# Mutating a minibinder against an SMI1/KNR4 family protein

The target is an SMI1/KNR4 family protein from Bacillota, or possibly one domain of it. The binding site spans strands, loops and a short helical stretch, and mixes acidic, polar and hydrophobic side chains.

Target sequence: MKIELYEENQAICMEDIKDFEDKMHISLPKDYIAFMLCQNGGNPKVCEFELPDKSNCSVVNEFYPIGSMENNLYKMNYLEDYSDGFIAIGDDSCGNEILLKVNGENIGEIYFYDHDVDPEEENNMHYLAKSLTDFLKLLK

The starting binder has 67 residues and meets the site with two helices and their connecting loop.

Starting sequence: MSEEERDWYREELNRAVKKAKIEILEKYISRGGRSPRNVREYRRELNSAFRALYAAYLRALREAERQ

The predicted pose of the binder on its target:
């Protein structure tokens, strides 16, 4: 599946995917791997999505690429532990994160992580889609 | 304002958020790595920067609408 991007990153191969999986000690969902092999991250032109409460929308700023660039997927996850088997795969225009479930139950699910919400006061993680493929279909 | 002008302000915010995230992340990686205190301070500085950037973006939009 291909989406329209402002700029495309350098393409990657399965060896790059396997290296990332080894470094992170995870297995990536197959549809996410297929997307990254087709388009290694980037800034989508059609990028708006509805937040779960339907009162507002956000926009995808970028999907993080695999590689040595400054915004690479490994670095962007280096200091954060999103618990419950998630990694961040991209962000919105406010620095909130788009999460991918990579371990445990419901592998492949996409969540929104709201950095402004104190998790002790409110839930800061919100379901968006069953898979990356389904999430990409929601962009408008 | 036009949709093109509004898109320009959003793209400027996107650039600023990306730059701030990378700079703050690299600062805290070099400081103490994955220690719990270092991670907490990283999160606080990051959230503070994002709030400031979003406030500046909203102010810029309001200024542009007045013209």
């Amino acid at each position: 599946m291909k989406i329209e991007l402002y700029e495309e990153n350098q393409a990657i191969c399965m060896e790059d995917i396997k290296d990332f999986e080894d470094k992170m000690h995870i297995s990536l969902p197959k549809d996410y791997i297929a997307f990254m092999l087709c388009q290694n991250g980037g800034n989508p032109k059609v990028c708006e999505f509805e937040l779960p409460d339907k009162s507002n929308c956000s926009v995808v700023n970028e999907f993080y690429p695999i590689g040595s660039m400054e915004n690479n997927l490994y670095k962007m996850n280096y200091l954060e532990d999103y618990s419950d088997g998630f990694i961040a795969i991209g962000d919105d225009s406010c620095g909130n994160e788009i999460l991918l479930k990579v371990n445990g139950e419901n592998i492949g699910e996409i969540y929104f992580y709201d950095h402004d919400v104190d998790p002790e006061e409110e839930n800061n993680m919100h379901y968006l889609a069953k898979s990356l493929t389904d999430f990409l279909k929601l962009l408008k | 304002m036009s949709e093109e002008e509004r898109d320009w302000y959003r793209e400027e915010l996107n650039r600023a958020v990306k730059k701030a995230k990378i700079e703050i992340l690299e600062k805290y990686i070099s400081r103490g790595g994955r220690s719990p205190r270092n991670v907490r301070e990283y999160r606080r500085e990051l959230n503070s920067a994002f709030r400031a950037l979003y406030a500046a973006y909203l102010r810029a939009l309001r200024e542009a609408e007045r013209q």

All structures and effects described here come from computation, not measurement. Each design is compared with the working design, the best one so far, which changes only where stated.

## 1. K18Y

K18Y, in helix 1, is predicted to be neutral. Lys18 forms a salt bridge with target Glu62 and lies against Asn71. Tyrosine gives up the bridge, keeps the Asn71 contact and hydrogen-bonds to target Glu70, so one polar interaction may compensate for the other. The working design keeps lysine.

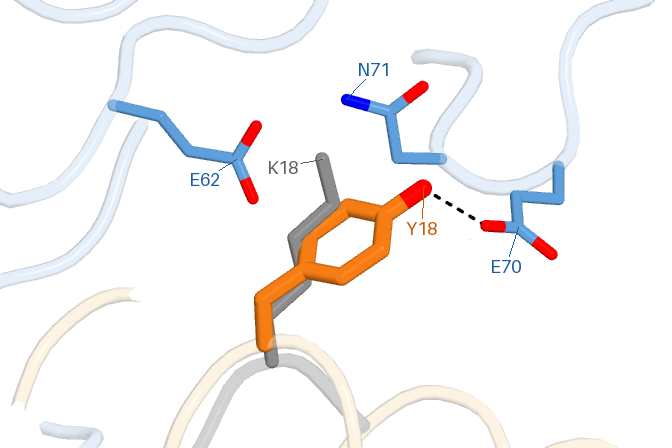
K18Y near Glu62, Glu70 and Asn71, with the old side chain gray, the new one orange and target residues blue. Dashes in these pictures mark polar contacts in a single prediction; the text counts only contacts that most of the models share.

## 2. I22F/F50W

This pair is expected to reduce affinity sharply. Ile22 in helix 1 rests against target Glu70 and Asn71, and Phe50 in helix 2 against Cys94 and Gly95. With both enlarged, no reliable binding arrangement emerges. Crowding is plausible, but either mutation could be responsible.

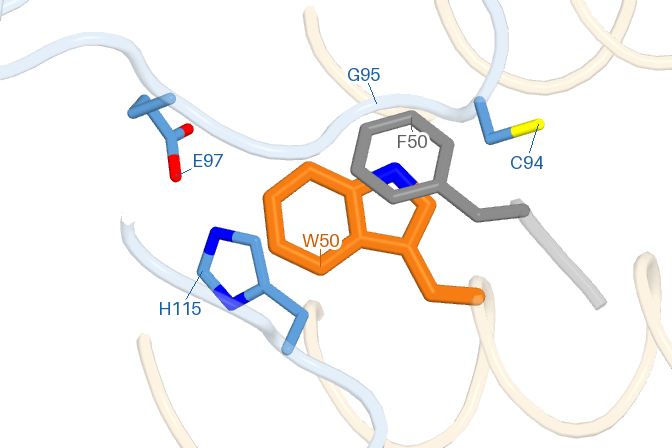
F50W with target Cys94, Gly95, Glu97 and His115.

## 3. E26N/R51K

E26N/R51K is predicted to be beneficial. In helix 1, Glu26 pairs with target Lys75 but sits close to the like-charged Glu70, whereas neutral asparagine hydrogen-bonds to both. In helix 2, Lys51 loses the salt bridge Arg51 made with target Asp116. Relief of repulsion is a plausible explanation, though neither mutation is tested alone. Both enter the working design.

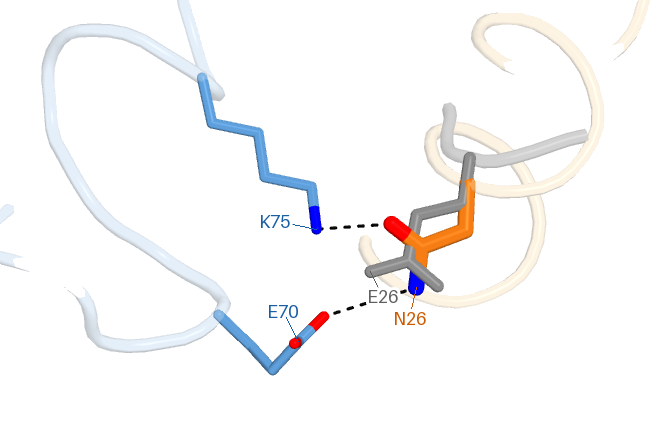
E26N beside target Glu70 and Lys75.

## 4. K18M

K18M is predicted to be strongly deleterious. Methionine still touches target Glu62 from helix 1, but the salt bridge and the Asn71 contact disappear. Unlike tyrosine, it supplies no replacement hydrogen bond, suggesting that this position needs a polar tip.

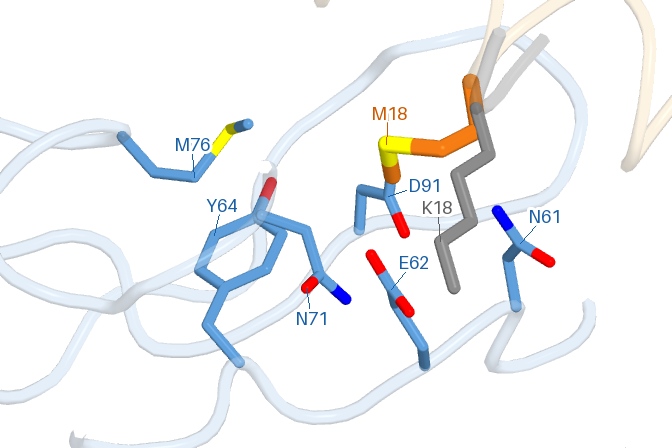
K18M among target residues including Glu62, Tyr64 and Asn71.

## 5. R43Q

R43Q, in helix 2, is expected to reduce affinity. The salt bridge from Arg43 to target Glu80 becomes a hydrogen bond. Glutamine still reaches the carboxylate, so the missing positive charge probably matters.

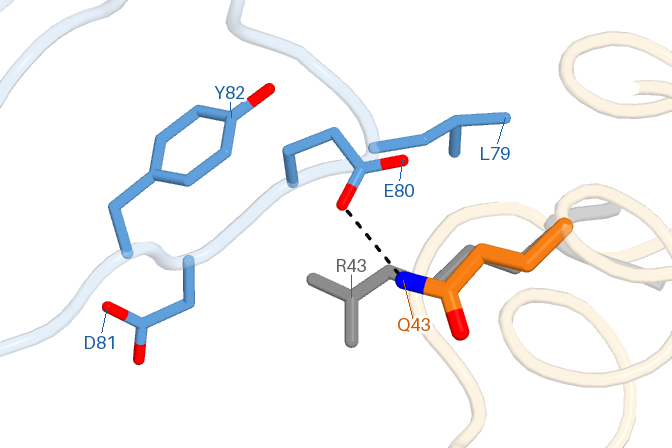
R43Q near target Leu79, Glu80, Asp81 and Tyr82.

## 6. V17K

A large reduction in affinity is expected from V17K. Val17, in helix 1, only grazes target Asn61, Asp91, Asp92, Ser93 and Gly95. Lysine hydrogen-bonds to Asn61 but makes no salt bridge with either aspartate, and binder Asn14 loses its packing against Asn61. The longer chain may disturb its neighbours while leaving its charge unpaired.

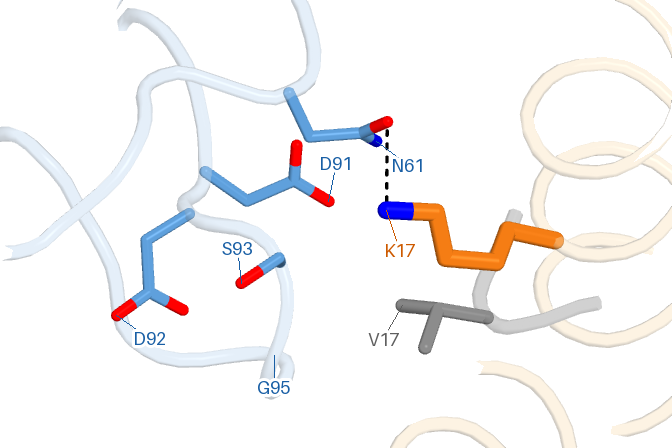
V17K with target Asn61, Asp91, Asp92, Ser93 and Gly95.

## 7. N26D/F50R

Together, these mutations are predicted to be highly deleterious. Asp26 in helix 1 exchanges hydrogen bonds to target Glu70 and Lys75 for a salt bridge with Lys75. Arg50 in helix 2 stays against target Cys94 and Gly95, adding a hydrogen bond to the Cys94 backbone and a salt bridge with Asp116. These attractive contacts do not explain the result, though restoring negative charge near Glu70 may contribute.

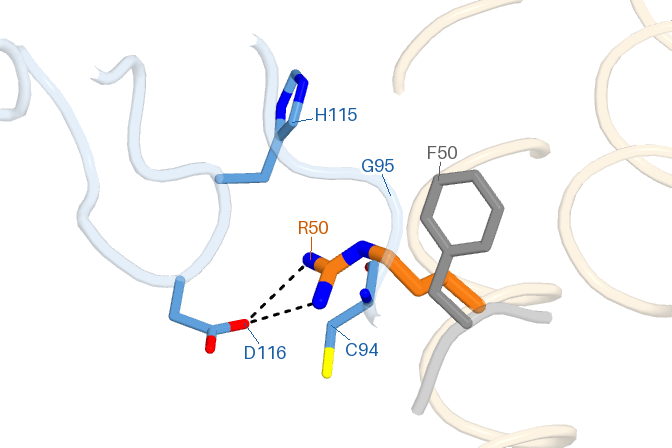
F50R with target Cys94, Gly95, His115 and Asp116.

## 8. I29E

I29E is predicted to be deleterious. From helix 1, isoleucine nestles against target Lys75, Tyr78 and Leu79. Glutamate retains only Tyr78 and does not pair with the lysine. This patch appears to prefer a hydrophobic partner.

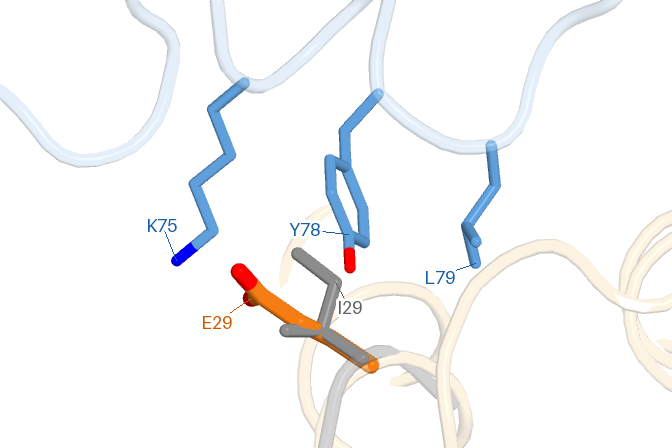
I29E facing target Lys75, Tyr78 and Leu79.

## 9. N14R

Affinity is expected to fall with N14R, in helix 1. Asn14 hydrogen-bonds to target Asn61 and Ser93. Arginine instead bonds to the backbone of target Pro44 and Val60 and touches Tyr6, Cys47 and Asn61, while binder Lys18 loses its packing against Glu62. The longer reach may not repay the loss of the original interactions.

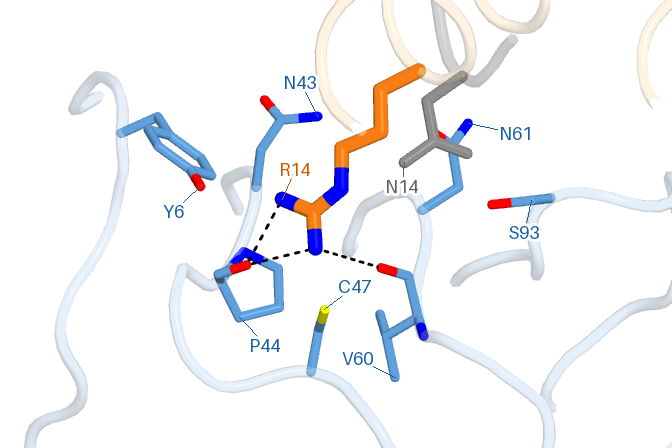
N14R among target residues including Pro44, Val60, Asn61 and Ser93.

## 10. F50Q

F50Q is expected to enhance affinity greatly. Like phenylalanine, glutamine lies against target Cys94 and Gly95 from helix 2, but it also hydrogen-bonds to Asp91 and the backbone of Asp92. Its amide probably satisfies polar groups that the ring cannot.

Helix 1 adjusts too: Asp7 gains a salt bridge with target Lys45, and Arg10 moves from target Val59 to Tyr6. This becomes the working design.

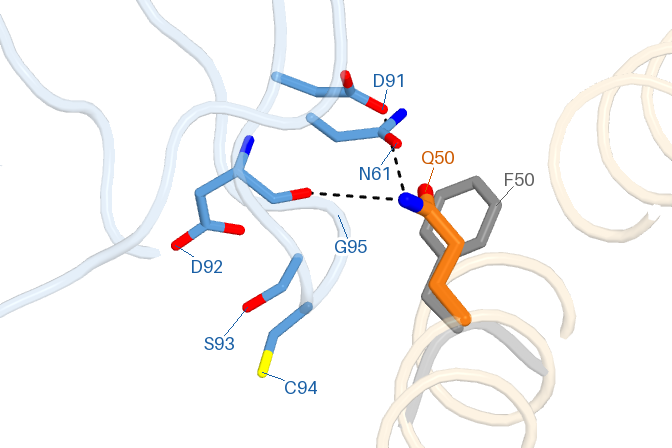
F50Q with target Asp91, Asp92, Cys94 and Gly95, the old binder overlaid on the new pose.

## 11. I22V/R44K

The predicted effect of I22V/R44K is neutral. In helix 1, valine preserves isoleucine's contacts with target Glu70 and Asn71. In helix 2, neither Arg44 nor Lys44 engages the target consistently. These conservative mutations seem tolerated, but are not carried forward.

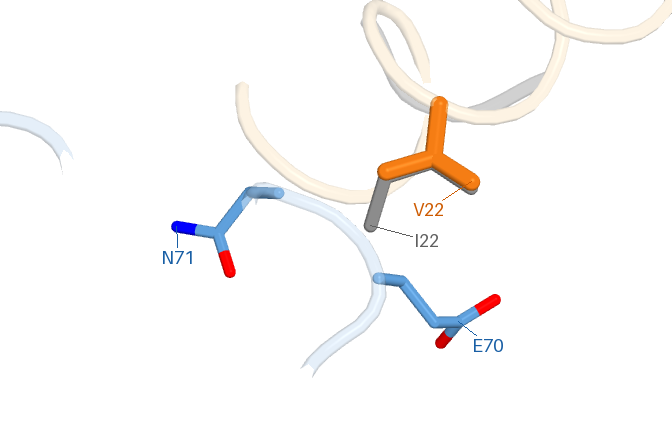
I22V against target Glu70 and Asn71.

## 12. Y28H

Y28H, in helix 1, is expected to reduce affinity substantially. Both rings merely brush target Leu79, so direct contacts offer little explanation. Elsewhere, binder Arg34 loses target Leu79 and binder Asp7 loses its bridge to Lys45, hinting that tyrosine helps position the binder indirectly.

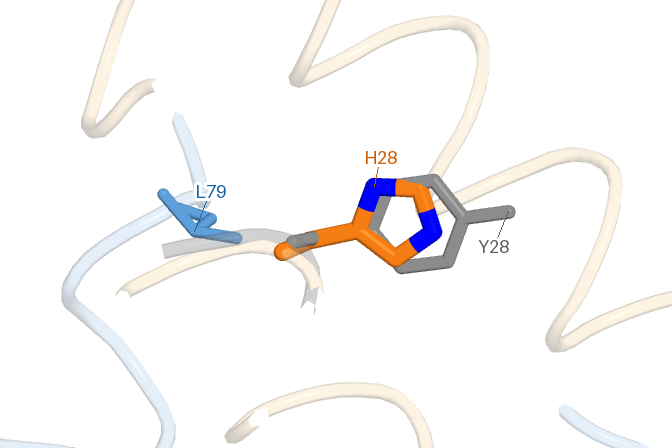
Y28H near target Leu79.

## 13. E11I/K19E

These two helix 1 mutations are predicted to be strongly deleterious. Ile11 touches target Tyr6 as Glu11 did, and position 19 has no lasting target contact with either charge. The cause is unclear, although the bridge from binder Asp7 to target Lys45 is again lost.

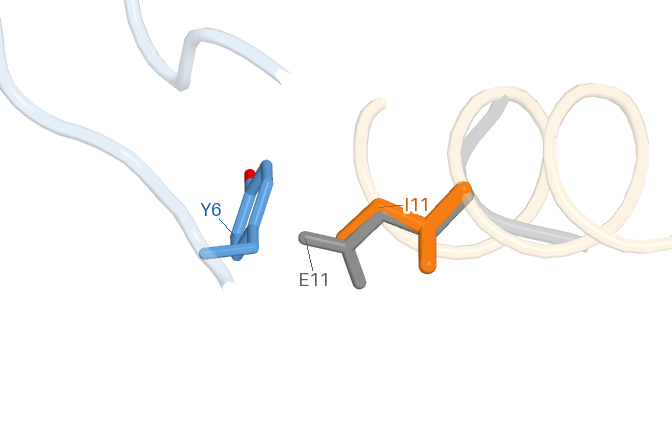
E11I beside target Tyr6, the old binder overlaid on the new pose.

## 14. W8R/R10A

W8R/R10A, also in helix 1, is expected to reduce affinity markedly. Position 8 stays clear of the target before and after. Arg10 leans on target Tyr6 and hydrogen-bonds to the Val60 backbone, and alanine does neither. That loss is a likely contributor, but removing tryptophan could also affect the binder's own structure.

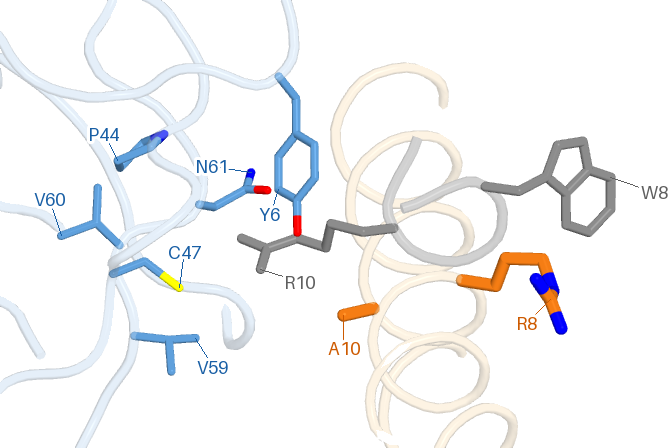
R10A and W8R with target residues including Tyr6, Val59 and Val60.

## 15. R10E/Y54W

The prediction for R10E/Y54W is strongly deleterious. Glu10 in helix 1 loses arginine's contacts with target Tyr6 and Val60. In helix 2, Trp54 touches target Cys94 where tyrosine touched Ser93, and the binder shifts on the target. Arg10 again looks useful, though its contribution is not isolated.

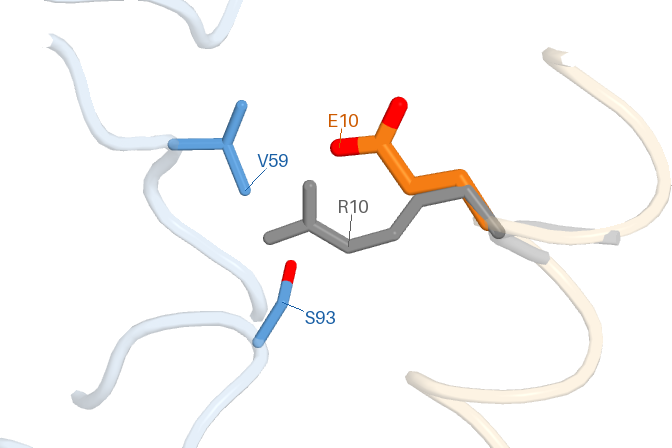
R10E with target Val59 and Ser93, the old binder overlaid on the new pose.

## 16. R43E

R43E is expected to reduce affinity severely. In the current working design, Arg43 reaches from helix 2 to form salt bridges with target Glu80 and Glu97 and hydrogen bonds with His115 and the Gly95 backbone. Glutamate loses this network and places negative charge beside Glu80, probably adding repulsion.

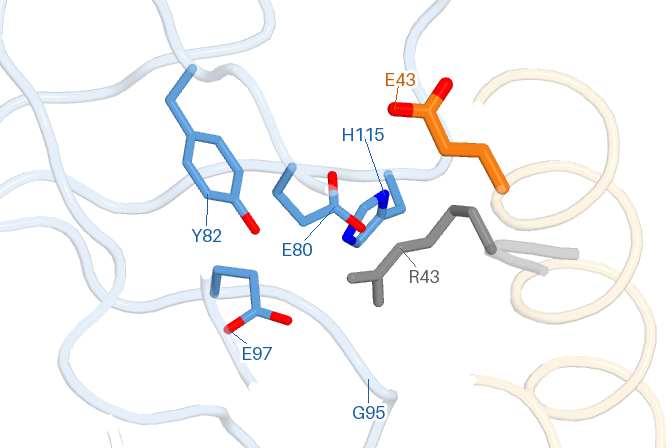
R43E among target Glu80, Gly95, Glu97 and His115.

## 17. K21F/R43F

This double mutation is predicted to be highly deleterious. Lys21 in helix 1 hydrogen-bonds to target Tyr64 and pairs with Asp91, while Arg43 in helix 2 bridges Glu80 and Glu97. With phenylalanine at both positions, no dependable complex is predicted. Nonpolar rings seem ill suited to these acidic surroundings, but the two effects cannot be separated.

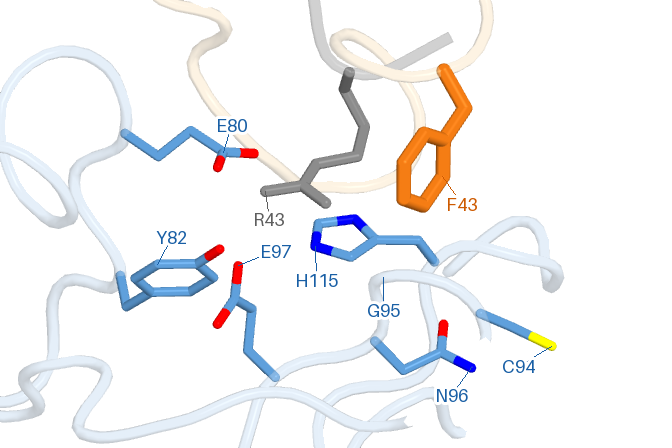
R43F with target Glu80, Glu97 and His115, the variant overlaid on the earlier design's pose.

## 18. I22K/R43S

A steep reduction in affinity is expected for I22K/R43S. Lys22 in helix 1 gains a salt bridge with target Glu70 but loses isoleucine's contact with Asn71. Ser43 in helix 2 replaces the arginine network with a hydrogen bond to target Glu80. The result fits the other Arg43 replacements, although Lys22 may share responsibility.

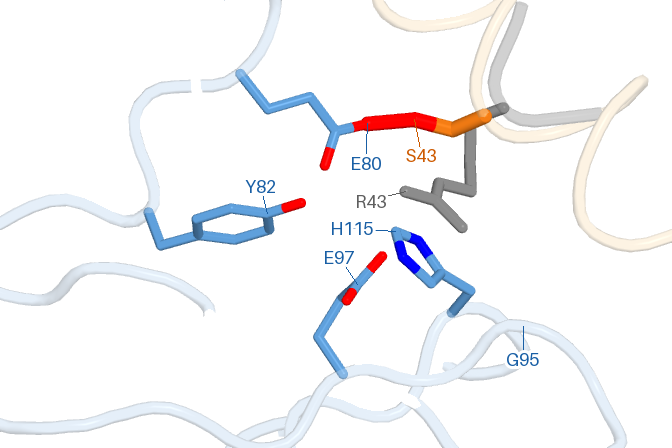
R43S near target Glu80, Gly95, Glu97 and His115.

## What the predictions favor

The best design overall is design 10, carrying E26N/F50Q/R51K. Its interface is confidently modelled, and its predicted affinity is much higher than that of the starting binder.

Final sequence: MSEEERDWYREELNRAVKKAKIEILNKYISRGGRSPRNVREYRRELNSAQKALYAAYLRALREAERQ

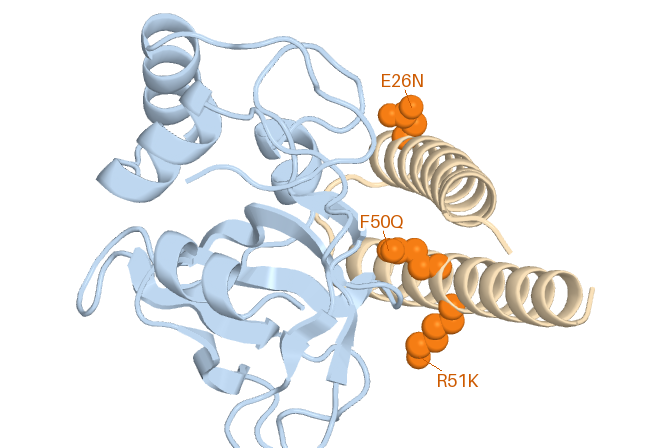
The final complex, with the target pale blue, the binder pale orange and side chains that differ from the start shown as orange spheres.

The predictions favor positive binder residues facing the target's acids: Arg43 at Glu80 and Glu97, and probably Lys21 at Asp91. They favor neutral amides where hydrogen bonds are available, most clearly Gln50 at target Asp91 and Asp92, and more tentatively Asn26 at Lys75. Binder position 18 appears to need a polar tip, and Arg10 seems useful against target Tyr6 and Val60.

Hydrophobic contact comes from binder Leu25, Ile29 and Tyr42 around target Leu79, with isoleucine or valine suiting position 22. Binder Tyr28 is worth keeping despite its slight contact.

The predictions argue against acids at binder positions 29 and 43, long basic side chains at 14 and 17, and enlarging 22 and 50 together. An added salt bridge or hydrogen bond does not by itself mean higher predicted affinity, so weigh each new contact against those it displaces.